# Fitting a nanobody to the strand and helix of a DUF1108 protein

A surface that mixes greasy side chains with acidic ones sets a binder two tasks at once: covering the hydrocarbon and giving nearby carboxylates polar partners. This site, on a bacterial DUF1108 family protein, offers such a mixture across a strand edge and a neighboring helix. All structures and binding effects described here are inferred by computation, not observed in experiments.

Target sequence: MYYKTDDVCQKIINVDGFDFRLRVKKRAYSVEIVVLDHEGNSIDGILVSDENDLYTALDILKQSIYEWIGY

Starting nanobody: QVQLQESGGGLVQAGSSLRLACAATGSTSSIYHMGWYRQAPGKQRGMVAIIKRGGSTNYADSVKGRFTISRDNAKNTVYLQMNSLKPEDTATYYCHALSLMRSGGFWEIDYYWGQGTQVTVSS

Folding the sequences together gives this model.
């Protein structure tokens, strides 16, 4: 397992009144983005190899959040 | 595996309209968004219009108000209606698709391109 120092970040995001955790973890050749509920359960995740895809990746995870909420 | 086929290009006079179509085949349920890019000789390929799975659209500033992207989900086809064409719109137009593939519990992004269709606008 390849691991770099201080390569995990988390922040709270609010979507439609619900709080979620966004966990960002650097990998050797990609960035892992996972959305978690308030209890720490994974809702969905995406691997991003190109920084130009970061907004698209977040948009995809936002759709997973909407499905989790029940939209 | 997604295949994209463009049609509808041609030679027209300035002020005319054209409608491009892009038919997607293969693993079309994996497509997240589709759209159009264009490239003129000596220039970089640039975004023209994108339509997302949910129907929202995005346009380059240079085509806003003149071009409209739309989708026929039953045919897995996107269209670009190009009105008030200018010589500056002359380019090869490429269909583009962004798809999502599931691997190891994570989504991964893949890209697909058509072969291109020529649009030439004469003054």
């Amino acid at each position: 397992m390849y691991y770099k120092t201080d390569d995990v970040c988390q922040k709270i995001i609010n979507v439609d009144g619900f709080d979620f955790r966004l966990r960002v973890k650097k990998r050797a050749y990609s960035v892992e983005i996972v959305v978690l509920d308030h209890e720490g359960n994974s809702i969905d995740g995406i691997l991003v190899s190109d920084e130009n895809d970061l907004y698209t990746a977040l948009d995809i995870l936002k759709q997973s959040i909407y499905e989790w909420i029940g939209y | 595996q997604v295949q994209l086929q463009e049609s509808g290009g041609g030679l027209v006079q300035a002020g005319s309209s054209l409608r491009l179509a892009c038919a997607a085949t293969g693993s079309t349920s994996s497509i997240y968004h589709m759209g159009w890019y264009r490239q003129a000789p000596g220039k970089q390929r640039g975004m023209v219009a994108i339509i997302k799975r949910g129907g929202s659209t995005n346009y380059a500033d240079s085509v806003k108000g003149r071009f409209t992207i739309s989708r026929d989900n039953a045919k897995n086809t996107v269209y670009l209606q190009m009105n008030s064409l200018k010589p500056e719109d002359t380019a090869t137009y490429y269909c583009h698709a962004l798809s999502l593939m599931r691997s190891g519990g994570f989504w991964e992004i893949d890209y697909y391109w058509g072969q291109g269709t020529q649009v030439t606008v004469s003054s």

Residues are numbered sequentially along each chain, without an antibody numbering scheme. The nanobody's CDR3 runs along target Gly45 to Leu47 and reaches the helix around target Asp53 and Ile60. Binder Tyr32 in CDR1 and Lys52 in CDR2 both engage target Asp59. Each mutant is compared with its parent, the best design up to that point.

## The strand edge and the helix aspartate

The grip of the F106L, Y111M variant on the target is predicted to loosen greatly. In the parent, binder Phe106 lies across the target's strands, and Tyr111 hydrogen-bonds to target Asp53. The mutant has no reliable pose. Methionine cannot donate that bond, which may matter, but the two replacements cannot be separated here.

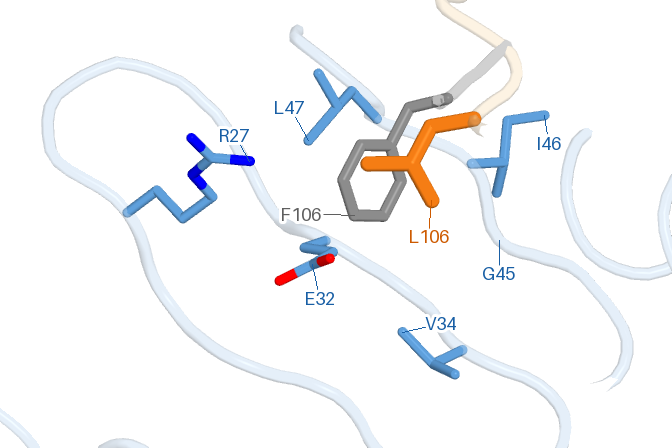
F106L near target Glu32, Val34 and Gly45 to Leu47, with the old side chain gray, the new one orange and target residues blue. The close-ups each come from a single predicted structure, whose polar contacts are dashed; the text goes by what most predictions agree on, which may be fewer bonds.

Introducing F106L and W107L into the binder raises its predicted affinity. Leu106 still touches target Glu32, Gly45 and Leu47, but not Val34 or Ile46. Leu107 gives up tryptophan's hydrogen bond to target Asp44, while keeping the packing on Ile46 and the backbone hydrogen bonds to Gly45 and Leu47. Lost contacts do not explain a gain, though the large rings are evidently dispensable. This mutant becomes the parent, and its tolerance of Leu106 casts suspicion on Y111M in the previous one.

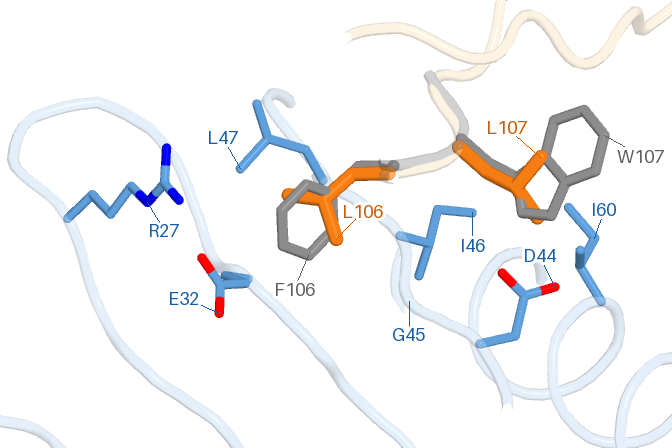
F106L and W107L beside target Glu32 and Asp44 to Leu47.

If G54D and Y111H were made, binding would probably be much improved. Like tyrosine, binder His111 both hydrogen-bonds to target Asp53 and packs against it. Position 54, in CDR2, has no steady target contact before or after. The shorter ring may suit the aspartate better, but the contacts do not explain the gain or show which replacement earns it. Both pass into the new parent.

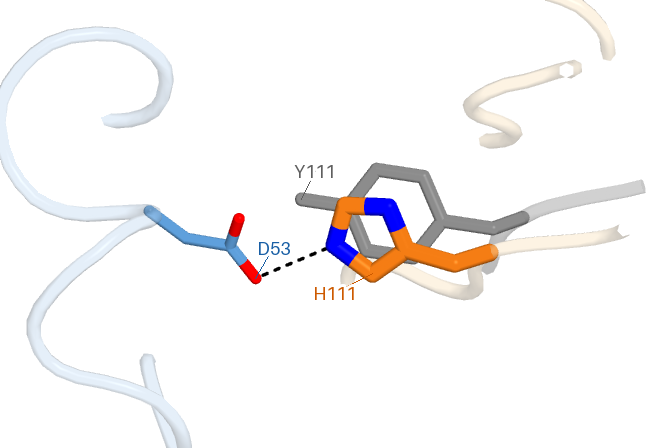
Y111H next to target Asp53.

## CDR3 along the strand and across to the helix

With L106V and L107S, the modelled grip loosens sharply. Binder Val106 touches target Glu32 and Gly45 as leucine does. Ser107 keeps the backbone hydrogen bonds but no longer packs on target Ile46. Backbone pairing alone seems insufficient, perhaps because a small polar side chain leaves that isoleucine uncovered, although the valine may also contribute. The parent stays.

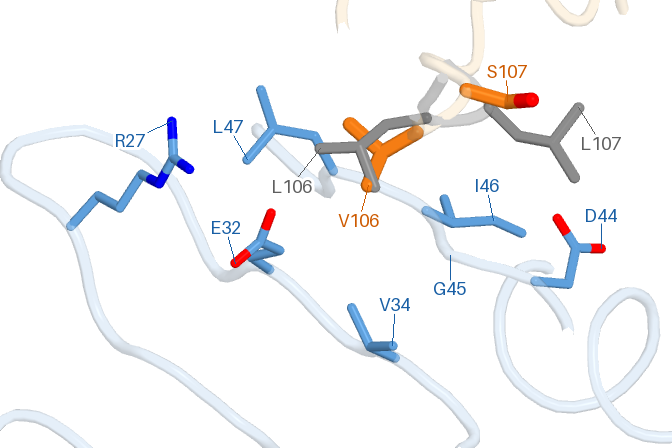
L106V and L107S along target Glu32 and Gly45 to Leu47.

Introducing L98R, R102K and E108S greatly lowers predicted affinity. In the parent, binder Leu98 grazes target Thr56, Arg102 forms a salt bridge with Asp44, and Glu108 rests on Leu47. The mutant finds no dependable pose and is dropped. Lysine keeps the charge but lacks arginine's broad hydrogen-bonding head, serine offers little packing surface, and Arg98 adds a charge beside the helix. Any of these could be responsible.

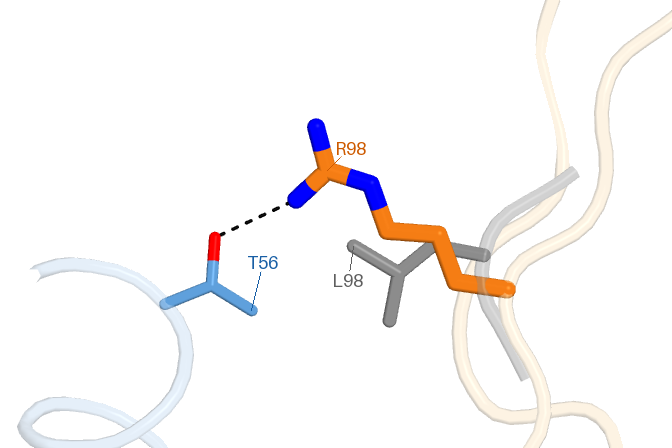
L98R near target Thr56.

If I109V and H111M were made, binding would probably be badly compromised. Binder Ile109 links the two halves of the site, touching target Ile46 on the strand and Asp53, Ala57 and Ile60 on the helix. Valine is a carbon shorter, and methionine again removes the hydrogen-bond donor facing Asp53. Either could account for the absence of a trustworthy pose, and neither is kept.

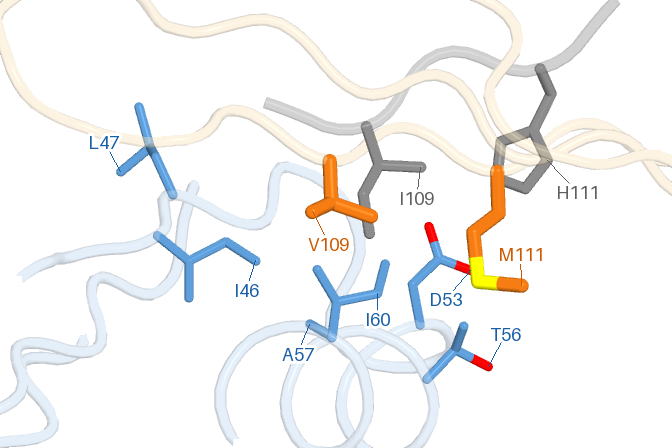
I109V and H111M among target Ile46, Asp53, Ala57 and Ile60.

The grip of the L107I, I109P variant is expected to loosen markedly. Binder Ile107 preserves leucine's contacts, whereas Pro109 touches only target Ile46 and loses the helix altogether. This points toward proline, whose compact ring also constrains the backbone, though the pairing does not prove it. The parent is retained.

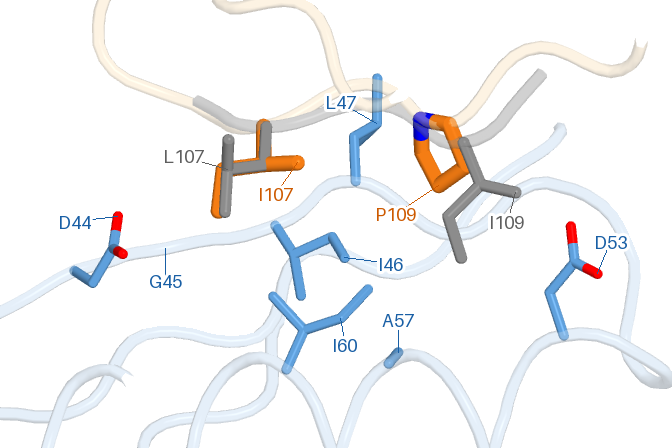
L107I and I109P between target Gly45 to Leu47 and Asp53, Ala57 and Ile60.

Introducing R102I, L106A and L107Y cuts predicted affinity steeply, so the parent stands. Isoleucine cannot maintain binder Arg102's salt bridge to target Asp44, alanine offers less surface to Glu32 and Gly45, and tyrosine puts a ring where leucine covers Ile46. With no credible pose, these remain possible causes only.

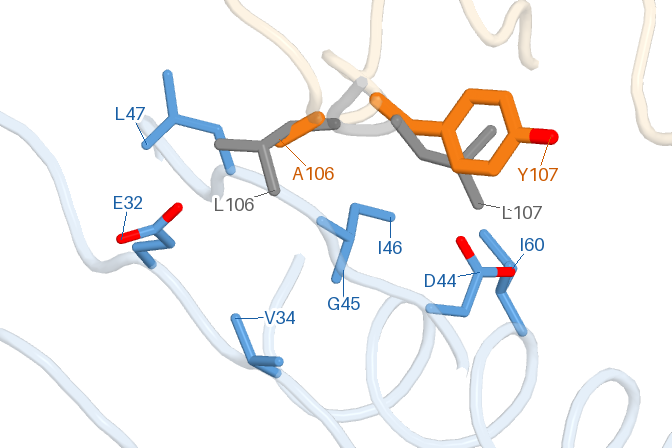
L107Y and L106A near target Glu32 and Asp44 to Leu47.

## The space between strand and helix

If G105E, L106M and I109F were made, binding would probably suffer severely. Binder Gly105 only brushes target Gly45, and glutamate would bring bulk and negative charge to an already acidic region. Met106 changes the shape presented to target Glu32, while Phe109 must fit between Ile46 and the helix. No convincing pose emerges to distinguish these effects, and the mutant is set aside.

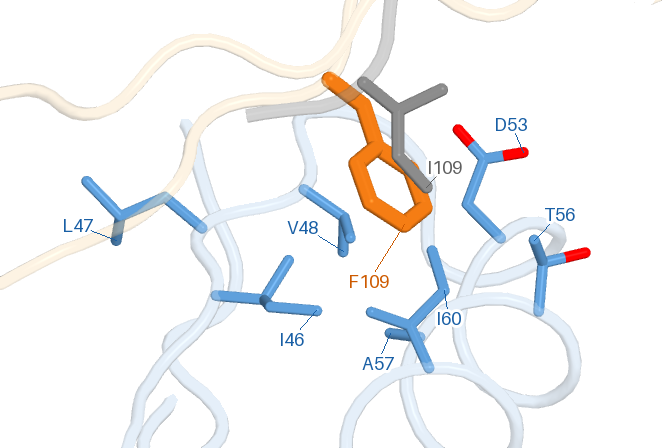
I109F among target Ile46, Asp53, Thr56, Ala57 and Ile60.

For L107W with I109F, the computed grip loosens greatly, leaving the parent in place. Yet binder Trp107 regains the hydrogen bond to target Asp44, and Phe109 keeps all of isoleucine's partners while adding Thr56. The contacts do not explain the loss. One possibility is crowding, since both rings lean on target Ile46, and touching more residues need not mean fitting them better.

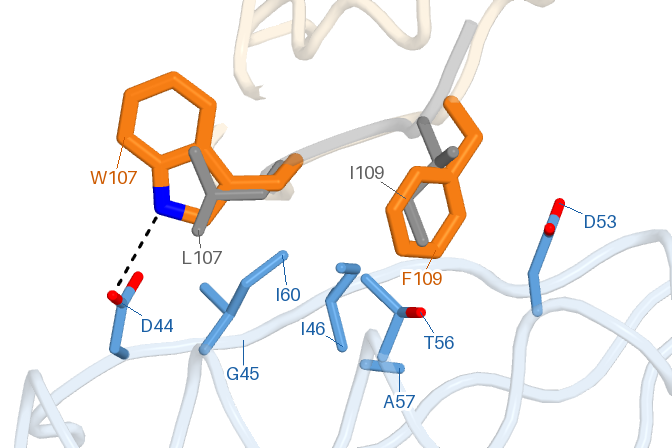
I109F and L107W around target Asp44, Ile46, Thr56 and Ile60.

## The acidic end of the strand and the helix face

Introducing L100I, L107K and E108M leaves predicted affinity about the same. Binder Ile100 packs on target Ile60 as leucine does. Lys107 retains the backbone bonds and the packing on Ile46, and adds a salt bridge to Asp44 and a hydrogen bond to Ser64. Its long hydrocarbon stem can apparently stand in for leucine. Met108 only skims target Ile46 and Leu47, where glutamate rests firmly on Leu47. Gains and losses may cancel, and the parent is unchanged.

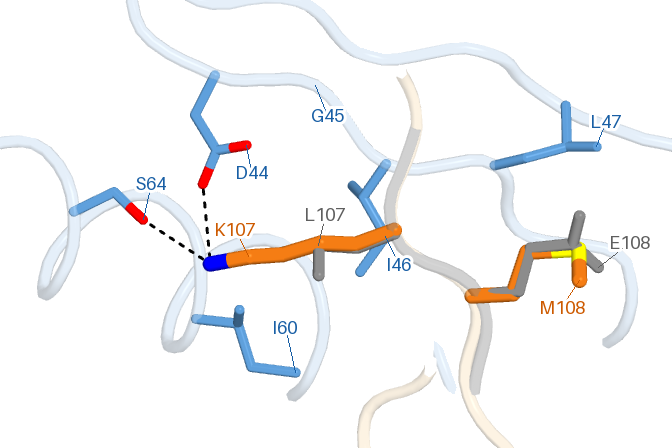
L107K and E108M near target Asp44, Ile46, Leu47 and Ser64.

If L100F and L107D were made, binding would probably be heavily compromised. Binder Asp107 would replace the cover on target Ile46 with a short side chain whose charge repels nearby Asp44. Phe100 would press a larger group against Ile60. Both are plausible costs, but the mutant has no reliable pose and is not kept.

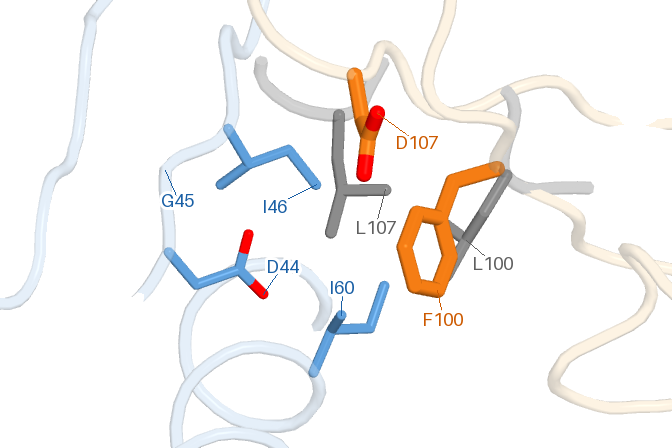
L107D and L100F near target Asp44, Ile46 and Ile60.

The grip of the L106F, L107W, I109F variant is predicted to loosen greatly. Binder Phe106 again spreads onto target Val34, Ile46 and Leu47, Trp107 bonds to Asp44, and Phe109 reaches Thr56. Restoring Phe106 thus fails to rescue the Trp107 and Phe109 pair, and again the wider contacts do not explain the result. The parent keeps its aliphatic side chains.

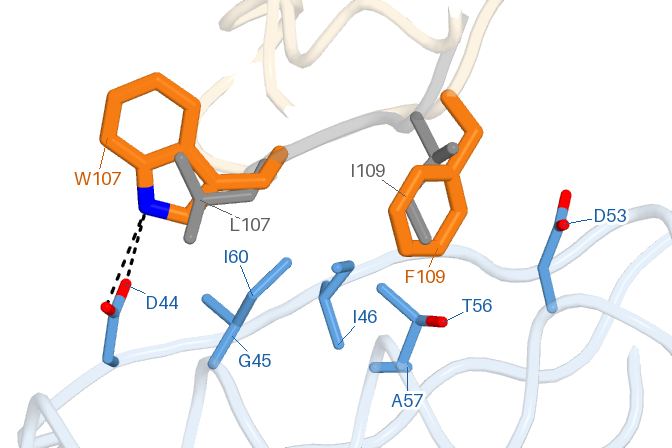
I109F and L107W against target Asp44, Ile46, Thr56 and Ile60.

## The loop periphery and the contacts it surrounds

Introducing H33L, S103P and D110E raises predicted affinity. Binder His33, in CDR1, just grazes target Thr56, and none of the new side chains makes a steady target contact. Elsewhere, binder Leu106 gains packing on target Ile46. The effect may be indirect, with proline stiffening CDR3 or the other replacements adjusting its position, but no single one can be credited. All three enter the new parent.

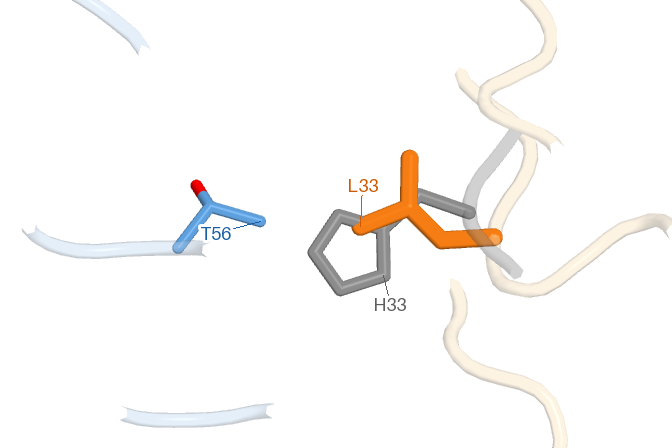
H33L near target Thr56.

If L107D and I109V were made, binding would probably be much weaker. Binder Leu107 and Ile109 both pack on target Ile46, so this mutant shortens both side chains covering it and again puts an acid near Asp44. It yields no dependable pose, like the earlier mutants carrying either replacement, and the parent stays.

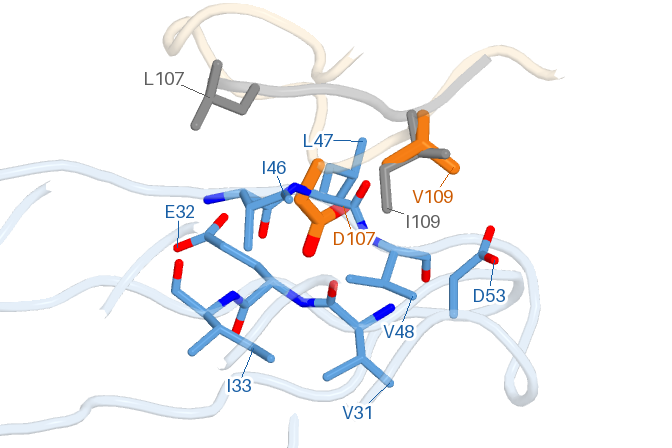
L107D and I109V, laid onto the parent's pose, with target Glu32, Ile46, Leu47 and Asp53.

With L100V and I109W, the modelled grip loosens drastically. Binder Leu100 and Ile109 share target Ile60 as a partner. Valine may fall short of it, while tryptophan may be too large for the space between strand and helix. No reliable pose is available to check either idea, and the mutant is dropped.

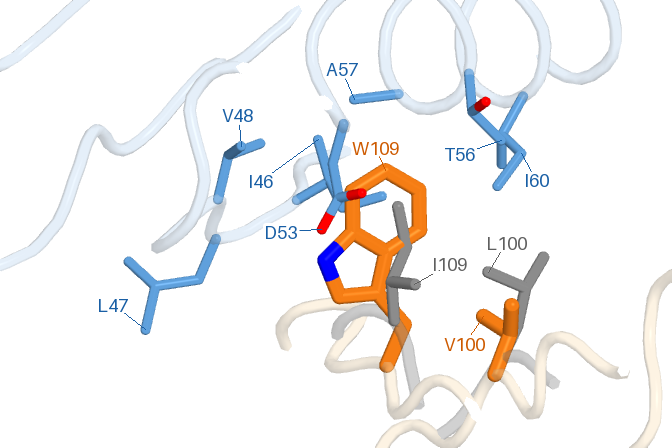
I109W and L100V near target Ile46, Ala57 and Ile60.

## What the site asks of a binder

The best design carries H33L, G54D, S103P, F106L, W107L, D110E and Y111H. It is predicted to bind far better than the starting nanobody, with a confidently modelled interface.

Final sequence: QVQLQESGGGLVQAGSSLRLACAATGSTSSIYLMGWYRQAPGKQRGMVAIIKRDGSTNYADSVKGRFTISRDNAKNTVYLQMNSLKPEDTATYYCHALSLMRPGGLLEIEHYWGQGTQVTVSS

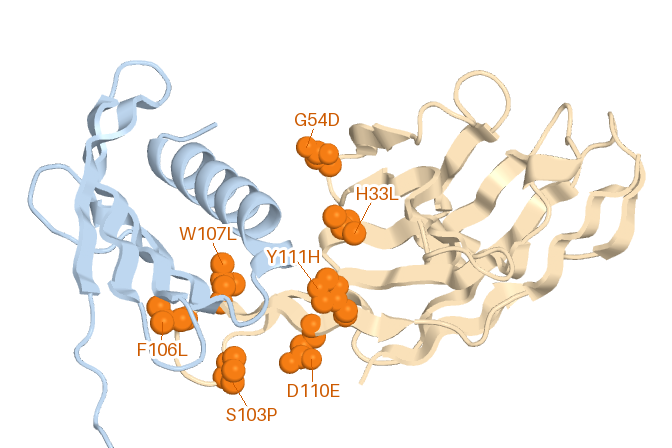
The final complex, with the target pale blue, the binder pale orange and side chains that differ from the start as orange spheres.

The predictions favor a CDR3 that pairs its backbone, through position 107, with target Gly45 and Leu47 while covering Ile46. Leucines at binder 106 and 107 suit this strand, and lysine at 107 is tolerated in the combination tried. Binder Glu108 rests on target Leu47. Toward the helix, the predictions favor isoleucine at 109 and leucine or isoleucine at 100, both against target Ile60. Every mutant that replaces Ile109, whether with something smaller or larger, fares far worse, although each also carries other replacements.

Around this core, the favored design gives the target's acids polar partners: binder Arg102 for Asp44, His111 for Asp53, and Tyr32 and Lys52 for Asp59. The predictions argue against serine or aspartate at 107, methionine at 111, and large rings added merely to widen contact. They also suggest that loop positions with no steady target contact can be worth varying.